# Nanobody substitutions against a homeobox-leucine zipper protein

The target is a homeobox-leucine zipper protein from Pentapetalae, possibly a single domain of it.

Target sequence: MESIRKSRNKNNRRFNDEQIKSLESIFEMESRPELQTKQLLADKLGLQPRQVAIWFQNRRARSKSKLIEQEYGILKSRYNTLASLSWTL

Starting nanobody, numbered sequentially along the chain: QVQLVESGGGLVQPGGSLRLSCVDSRSTFRSNSMNWYRQAPGKERELVAALVPHVGELYADSVKGRFTISRDNAKNTVYLQMRDLKPEDTAVYYCNLLSAKTSPGSPWGQGTQVTVSS

The two are predicted to dock like this:
Amino acid sequence: MESIRKSRNKNNRRFNDEQIKSLESIFEMESRPELQTKQLLADKLGLQPRQVAIWFQNRRARSKSKLIEQEYGILKSRYNTLASLSWTL
Amino acid sequence: QVQLVESGGGLVQPGGSLRLSCVDSRSTFRSNSMNWYRQAPGKERELVAALVPHVGELYADSVKGRFTISRDNAKNTVYLQMRDLKPEDTAVYYCNLLSAKTSPGSPWGQGTQVTVSS
Repeated sequence: MESIRKSRNKNNRRFNDEQIKSLESIFEMESRPELQTKQLLADKLGLQPRQVAIWFQNRRARSKSKLIEQEYGILKSRYNTLASLSWTL
Repeated sequence: QVQLVESGGGLVQPGGSLRLSCVDSRSTFRSNSMNWYRQAPGKERELVAALVPHVGELYADSVKGRFTISRDNAKNTVYLQMRDLKPEDTAVYYCNLLSAKTSPGSPWGQGTQVTVSS
């Protein structure tokens, strides 16, 4: 016996490209789908409802982080503009 | 303001068929984003059928194989073809966005009554 098996199976949490595209399509329309919608989507995609629920939870977190990064970029650009104006005096 | 207009309901016998239609009276809403809900007396509105890009058709388990959602982009209209109707399908049917039950102030129409009497 030479192989060590990991206690956690990462493949249970992976999604193929078609599943991701479908989940993204729903997310674009509703970032917080109701339980019924998640169940129907899970059945359609061959996933468990828990997998779908976790995907939407994580996807919302990524959207929030991206929005924060965009707001930071806008503020940084505005600061750089004001700073550059001060040197022309 | 948005006004969703559902039509095509009526009284039918079990095993009968109806086709529901929905149009947004203000062209600012995209009917190709509309889906079908229903509300039976004393129950909450539930999703009946949805048509989502890249996903295809989603149906409540109770209507699979009997109902078909479709859209006509030229007419800005969404349809629900109902076949083999059962008394359990008796409800007011509404069209709305997939987000409608989770969005405050969602514009619900009057709906169209479907009654399946034994």

All structures and binding effects described here are computed, and only experiments could confirm them.

## 1. V55I

Binder V55, in CDR2, rests against target S22, I26 and L41. With isoleucine in its place, predicted affinity falls sharply. The variant has no reliable binding pose, so its contacts are unknown. The extra carbon may be hard to accommodate in this particular design.

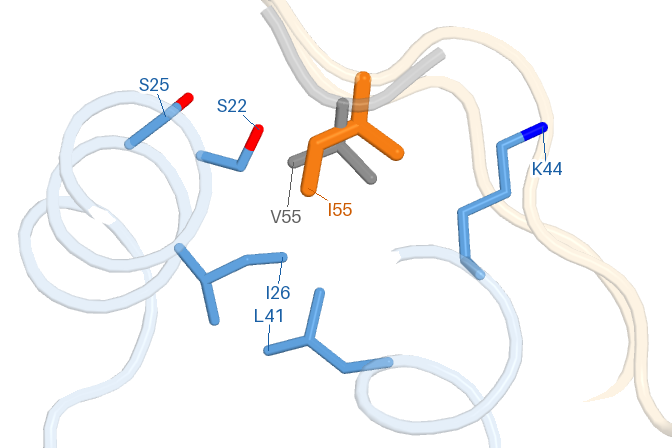
V55I with target S22, S25, I26, L41 and K44, showing the old side chain in gray, the new in orange and target residues in blue. Throughout, dashed lines are the polar contacts of just the one model drawn; the text goes by what most predictions agree on, which may be fewer bonds.

## 2. P53K and T102V

Binder P53 touches target M29 and makes a backbone hydrogen bond to S25, while binder T102 hydrogen-bonds to target E30 and touches E34. The variant comes out behind in the prediction. The lysine keeps only the backbone bond, the valine makes no lasting contact, and binder K101 loses its salt bridge to target E34. Valine lacks threonine's hydroxyl, which may help loosen CDR3 from this acidic patch.

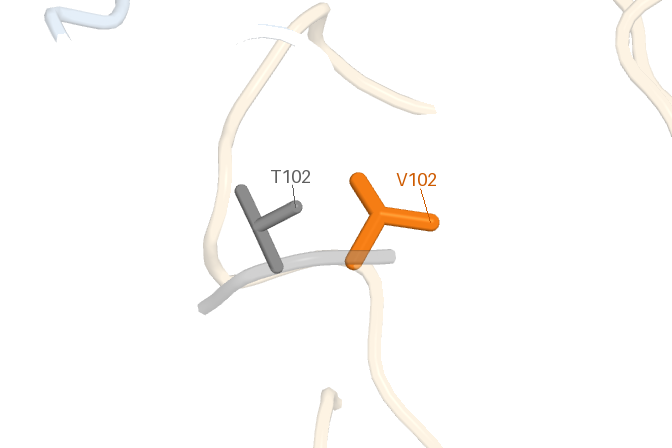
T102V, with the old binder overlaid on the new pose.

## 3. Y59F

This substitution removes the hydroxyl from binder Y59, which grazes target L40. The calculation disfavors it. Phenylalanine grazes the same residue, and binder L58 gains contact there too, so the contacts do not explain the loss.

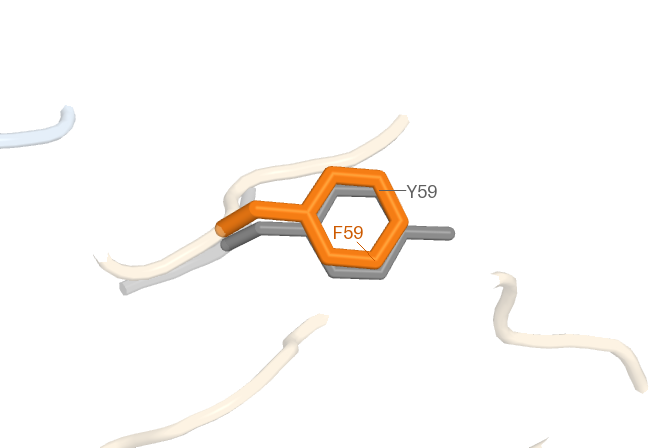
Close-up of Y59F.

## 4. P53F, S99D and K101R

Binder P53 meets target S25 and M29, binder S99 lies against target E30, and binder K101 forms a salt bridge with target E34. Replacing all three is far inferior by the score. No dependable pose emerges. An aspartate beside target E30 could cause charge repulsion, though the three effects cannot be separated.

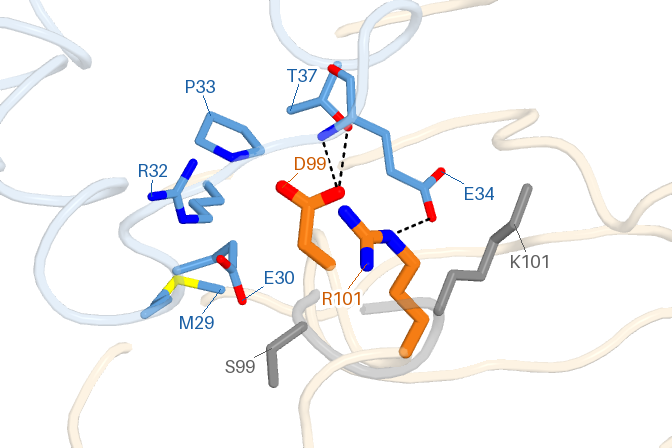
K101R and S99D with target M29, E30, R32, P33, E34 and T37.

## 5. P53N, L98R and S99T

Binder L98 sits against target I26 and M29, binder P53 meets target S25 and M29, and binder S99 touches target E30. Predicted affinity falls when all three change.

The arginine forms a salt bridge with target E30 and hydrogen-bonds to the M29 backbone, while the asparagine and threonine make only glancing contacts. Binder N32 and K101 gain contacts, but V52 and V55 lose some. The new polar bonds may not repay the lost nonpolar packing.

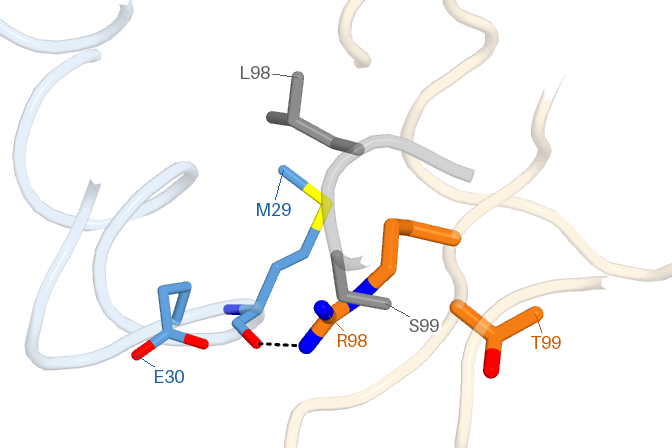
L98R and S99T with target M29 and E30, the old binder overlaid on the new pose.

## 6. L58P and S99T

Binder L58 leans on target K44, and binder S99 on target E30. This pair of substitutions is strongly disfavored by the calculation, and the variant cannot be placed with confidence. Proline removes a backbone NH and restricts the chain, which might distort CDR2, although the threonine may also contribute.

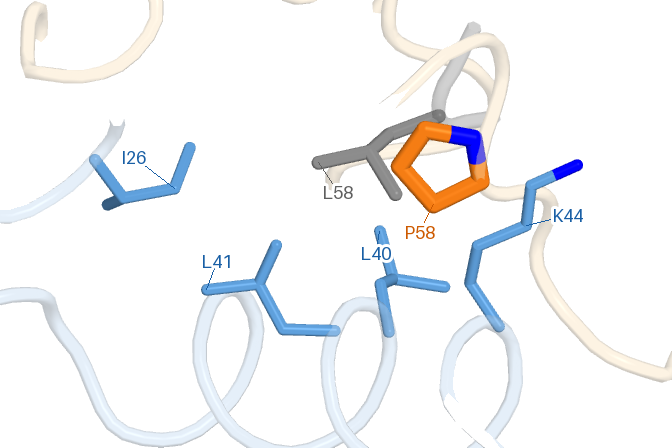
L58P with target I26, L40, L41 and K44.

## 7. N32P and S33W

Neither N32 nor S33, in the binder's CDR1, has a consistent contact with the target. The variant comes out ahead in the prediction and replaces the starting design as the current lead.

The tryptophan spreads across target I26, M29, E30 and T37, while the proline brushes M29. In the framework, binder Y37 gains a hydrogen bond to target E34, and binder R45 a backbone bond to target Q36, although CDR2 gives up some contacts. The broad indole ring probably buries surface that serine cannot reach, but the gain belongs to the pair.

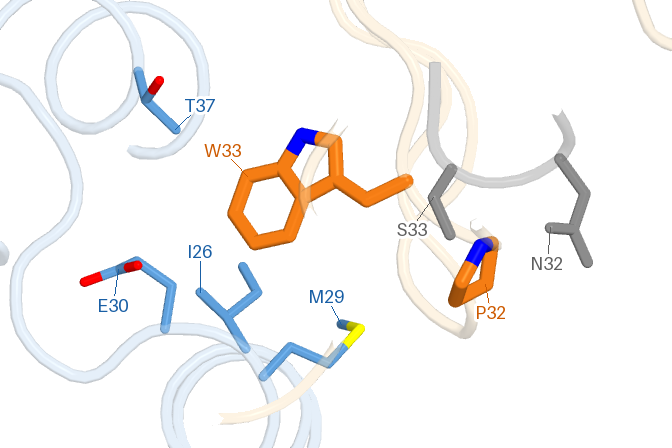
S33W and N32P with target I26, M29, E30 and T37, the old binder overlaid on the new pose.

## 8. P53D

In the current lead, binder P53 rests on target M29. Predicted affinity rises with aspartate, and the substitution is carried forward. The new residue only skims target S25, while binder P32 settles against target M29 and binder H54 and L98 each lose a contact. Aspartate may let the loops sit differently, but its own contacts do not explain the gain.

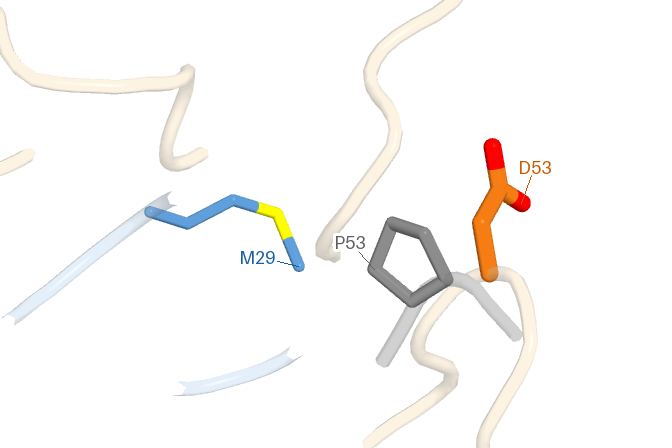
P53D with target M29.

## 9. V55L and Y59I

Binder V55 now touches target S22 and I26, and binder Y59 grazes target L40. The variant is inferior to the current lead by the score. Leucine trades target S22 for K44, isoleucine brushes target L40 and D43, and binder V52 shifts from target I26 to M29. The longer leucine may unsettle CDR2 packing, or the loss of tyrosine may be responsible.

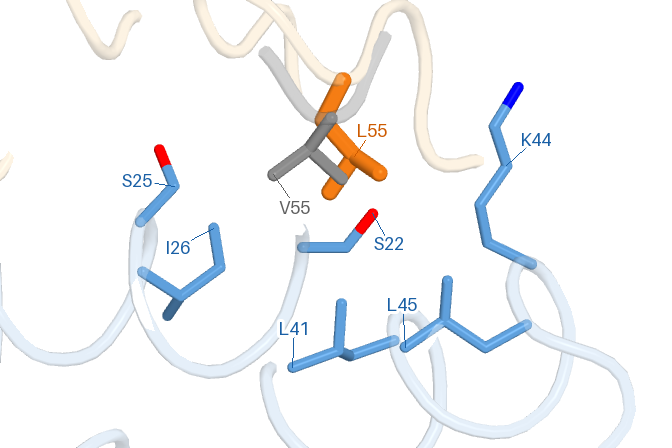
V55L with target S22, S25, I26, L41, K44 and L45.

## 10. L58Y

Binder L58 nestles among target L40, L41 and K44. Tyrosine here comes out far behind in the prediction, with no trustworthy pose. This patch of helix probably suits a compact aliphatic side chain and has little room for a rigid ring with a polar tip.

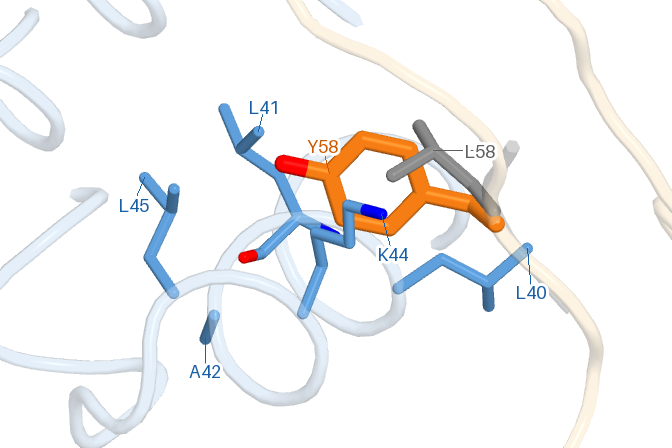
L58Y with target L40, L41, A42, K44 and L45, the variant overlaid on the earlier design's pose.

## 11. V52I and V55I

Both binder valines touch target I26, and V55 also reaches target S22. Predicted affinity is essentially unchanged, so the current lead stays. The isoleucines keep those contacts, and binder I52 adds target M29. V55I is costly in the starting design, so its effect appears to depend on context, whether the accompanying V52I or the substitutions adopted since.

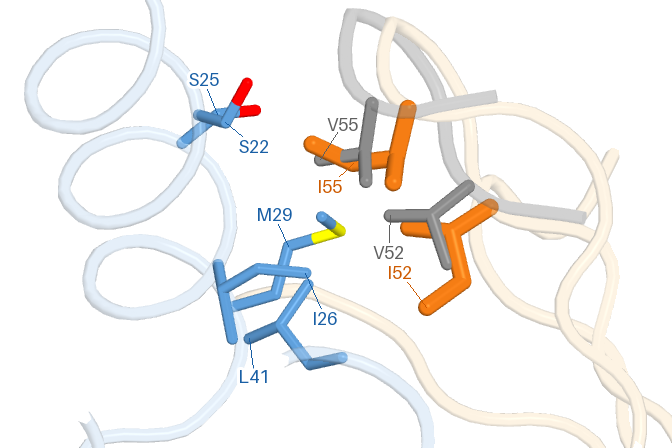
V55I and V52I with target S22, S25, I26, M29 and L41.

## 12. V52I, V55I and P104S

The same two valines beside target I26 change along with binder P104, which has no stable target contact. The variant comes out about level in the prediction and is not kept. The isoleucines behave as before and serine does not engage the target, suggesting that position 104 contributes little.

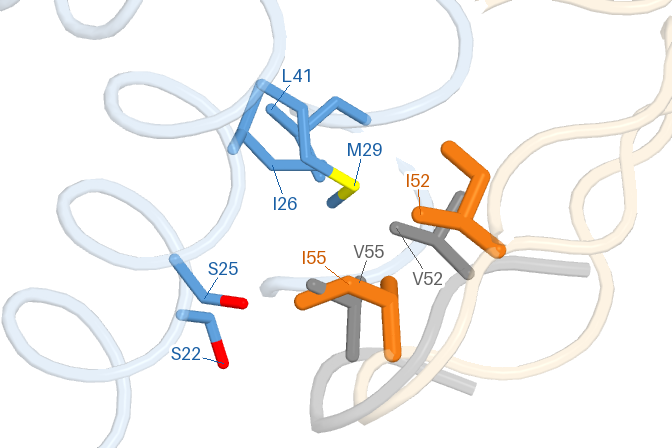
V55I and V52I with target S22, S25, I26, M29 and L41.

## 13. P32W, Y59F and A100V

Binder P32 and A100 both press against target M29, while binder Y59 grazes target L40. Predicted affinity falls. Tryptophan and valine are larger than the residues they replace, yet each only skims the methionine, and phenylalanine keeps tyrosine's faint contact. A poorer fit around target M29 is plausible, though Y59F is already unfavorable alone in the starting design.

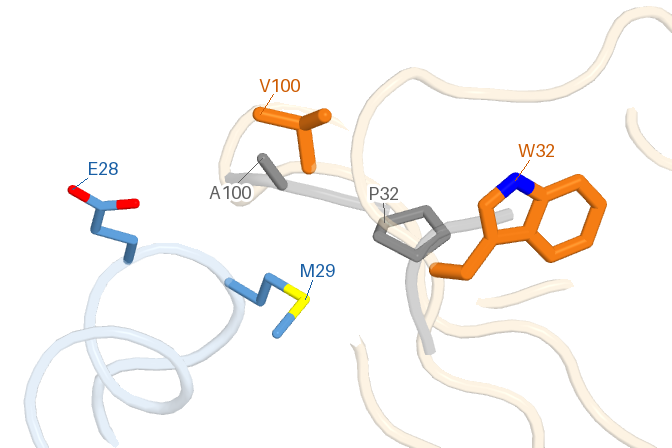
P32W and A100V with target E28 and M29.

## 14. V52I, V55I and S103F

The valines beside target I26 change again, now with binder S103, which hydrogen-bonds to the backbone of target M29. The calculation has no real preference, and the current lead stands. The isoleucines repeat their contacts, while phenylalanine finds no lasting partner. The serine's hydrogen bond seems dispensable in this setting.

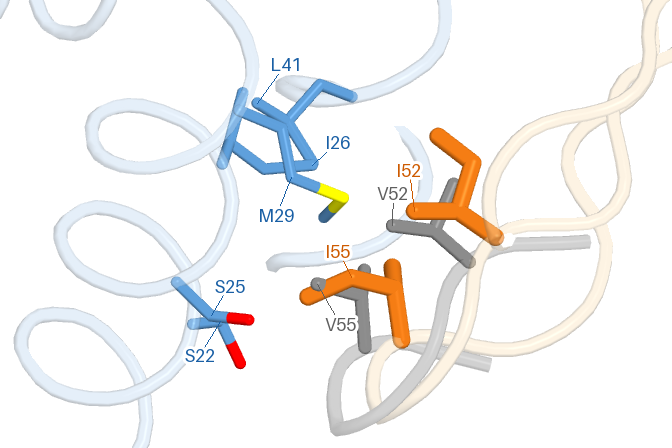
V55I and V52I with target S22, S25, I26, M29 and L41.

## 15. W33H

Binder W33 covers target I26, M29, E30 and T37. Histidine is disfavored by the calculation. Of those target residues, the smaller, more polar ring retains only M29. This substitution isolates position 33 and supports the idea that tryptophan's breadth matters.

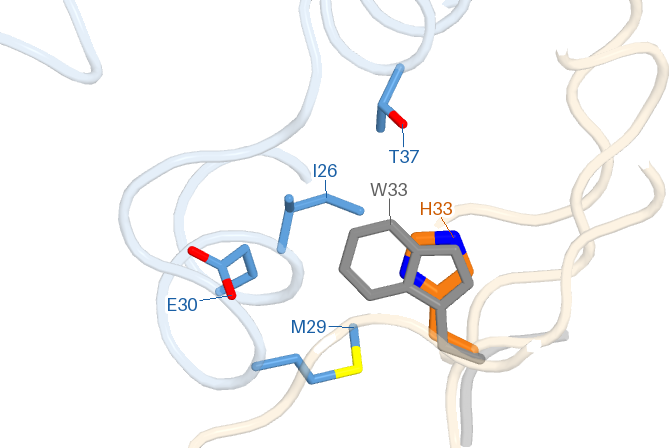
W33H with target I26, M29, E30 and T37.

## 16. P32R, L58Y and L98I

Target M29 has close contact with binder P32 and light contact with binder L98, while target L40, L41 and K44 hold binder L58. Predicted affinity falls steeply, and no reliable pose is found. L58Y does the same alone and could account for the result, leaving the other two substitutions hard to judge.

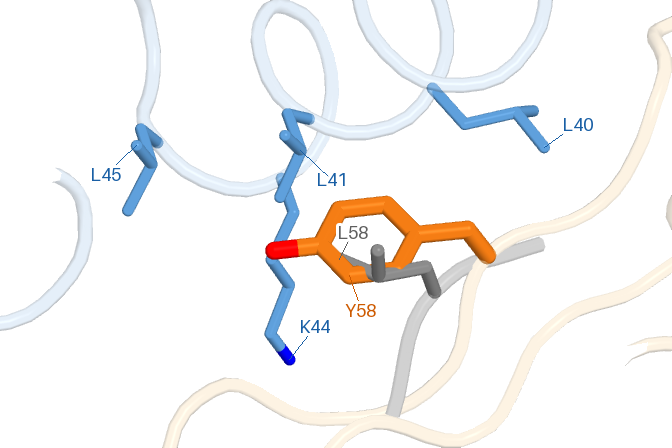
L58Y with target L40, L41, K44 and L45.

## 17. P32Y, L58I and Y59V

Binder P32 rests on target M29, and binder L58 on target L40, L41 and K44, with binder Y59 at the edge of that patch. The variant is far inferior by the score, and its placement is uncertain. Isoleucine matches leucine in size but branches nearer the backbone, so shape may matter at position 58. Either accompanying substitution could also be responsible.

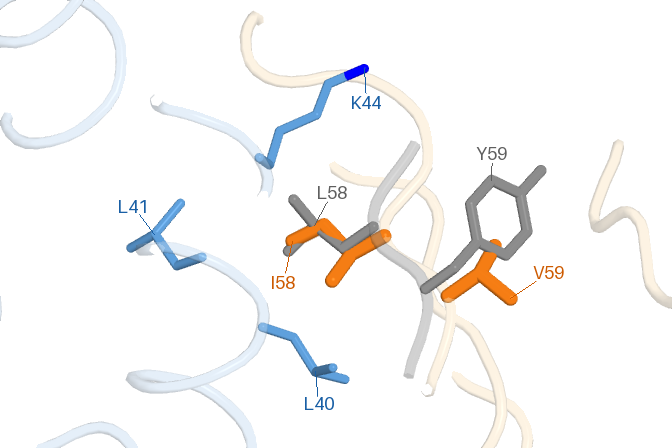
L58I and Y59V with target L40, L41 and K44.

## 18. E57D, L98A and A100I

Binder E57 only brushes target K44. In CDR3, L98 touches target M29 lightly and A100 sits against it. The calculation favors the variant, which becomes the current lead.

The shorter aspartate makes a salt bridge and a backbone hydrogen bond with target K44. Binder A98 has no lasting contact, while I100 lies against target M29. Binder K101 now hydrogen-bonds to the backbone of target F27 and rests along E28 and M29. Moving bulk from position 98 to 100 may reseat CDR3 while aspartate improves the charge pairing, but no substitution can be credited alone.

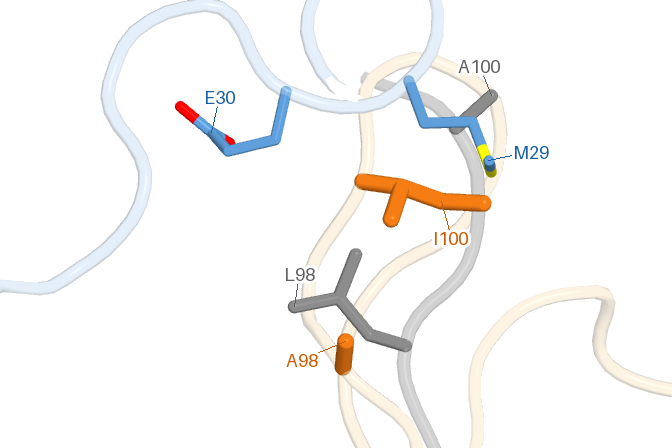
A100I and L98A with target M29 and E30, the old binder overlaid on the new pose.

## 19. D57E, Y59F and K101P

Binder D57 pairs with target K44, binder Y59 skims target L40 and D43, and binder K101 runs along target F27, E28 and M29. The variant comes out behind in the prediction.

Glutamate keeps the backbone bond but loses the salt bridge, and phenylalanine's contacts match tyrosine's. Proline keeps none of the lysine's contacts, and binder I100 loses its packing against target M29. Proline's inability to donate hydrogen bonds may matter, though all three substitutions could contribute.

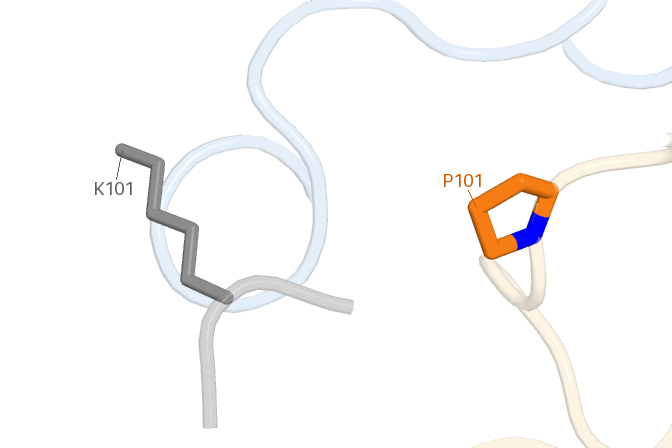
K101P, with the old binder overlaid on the new pose.

## The final design

The best design is variant 18, which carries N32P, S33W, P53D, E57D, L98A and A100I. It comes out far ahead of the starting nanobody in the prediction, and its interface is modelled with confidence.

Final sequence: QVQLVESGGGLVQPGGSLRLSCVDSRSTFRSPWMNWYRQAPGKERELVAALVDHVGDLYADSVKGRFTISRDNAKNTVYLQMRDLKPEDTAVYYCNLASIKTSPGSPWGQGTQVTVSS

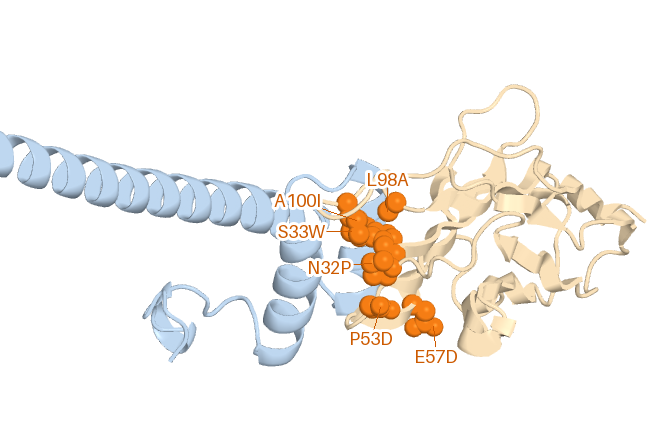
The whole final complex, with the target pale blue, the binder pale orange and side chains that differ from the start as orange spheres.

## What this target wants from a binder

The predictions favor nonpolar cover over target I26 and M29. A broad tryptophan at binder position 33 spans both, supported by proline at 32, valines at 52 and 55, and isoleucine at 100 alongside a small alanine at 98. On the second patch, target L40, L41 and K44, they favor leucine at binder position 58.

Polar contacts surround this packing in the model. Binder D57 pairs with target K44, and binder K101 bonds to the backbone of target F27 and M29. Framework Y37 and the backbone of framework L47 hydrogen-bond to target E34 and Q36, respectively. The calculation also prefers aspartate to proline at binder position 53 and tyrosine to phenylalanine at 59, for reasons the contacts leave unclear.

The predictions argue against tyrosine at 58 and histidine at 33 and, less directly, against other replacements at 58, bulky residues at 32 and proline at 101. Enlarging the valines at 52 and 55 brings no predicted benefit.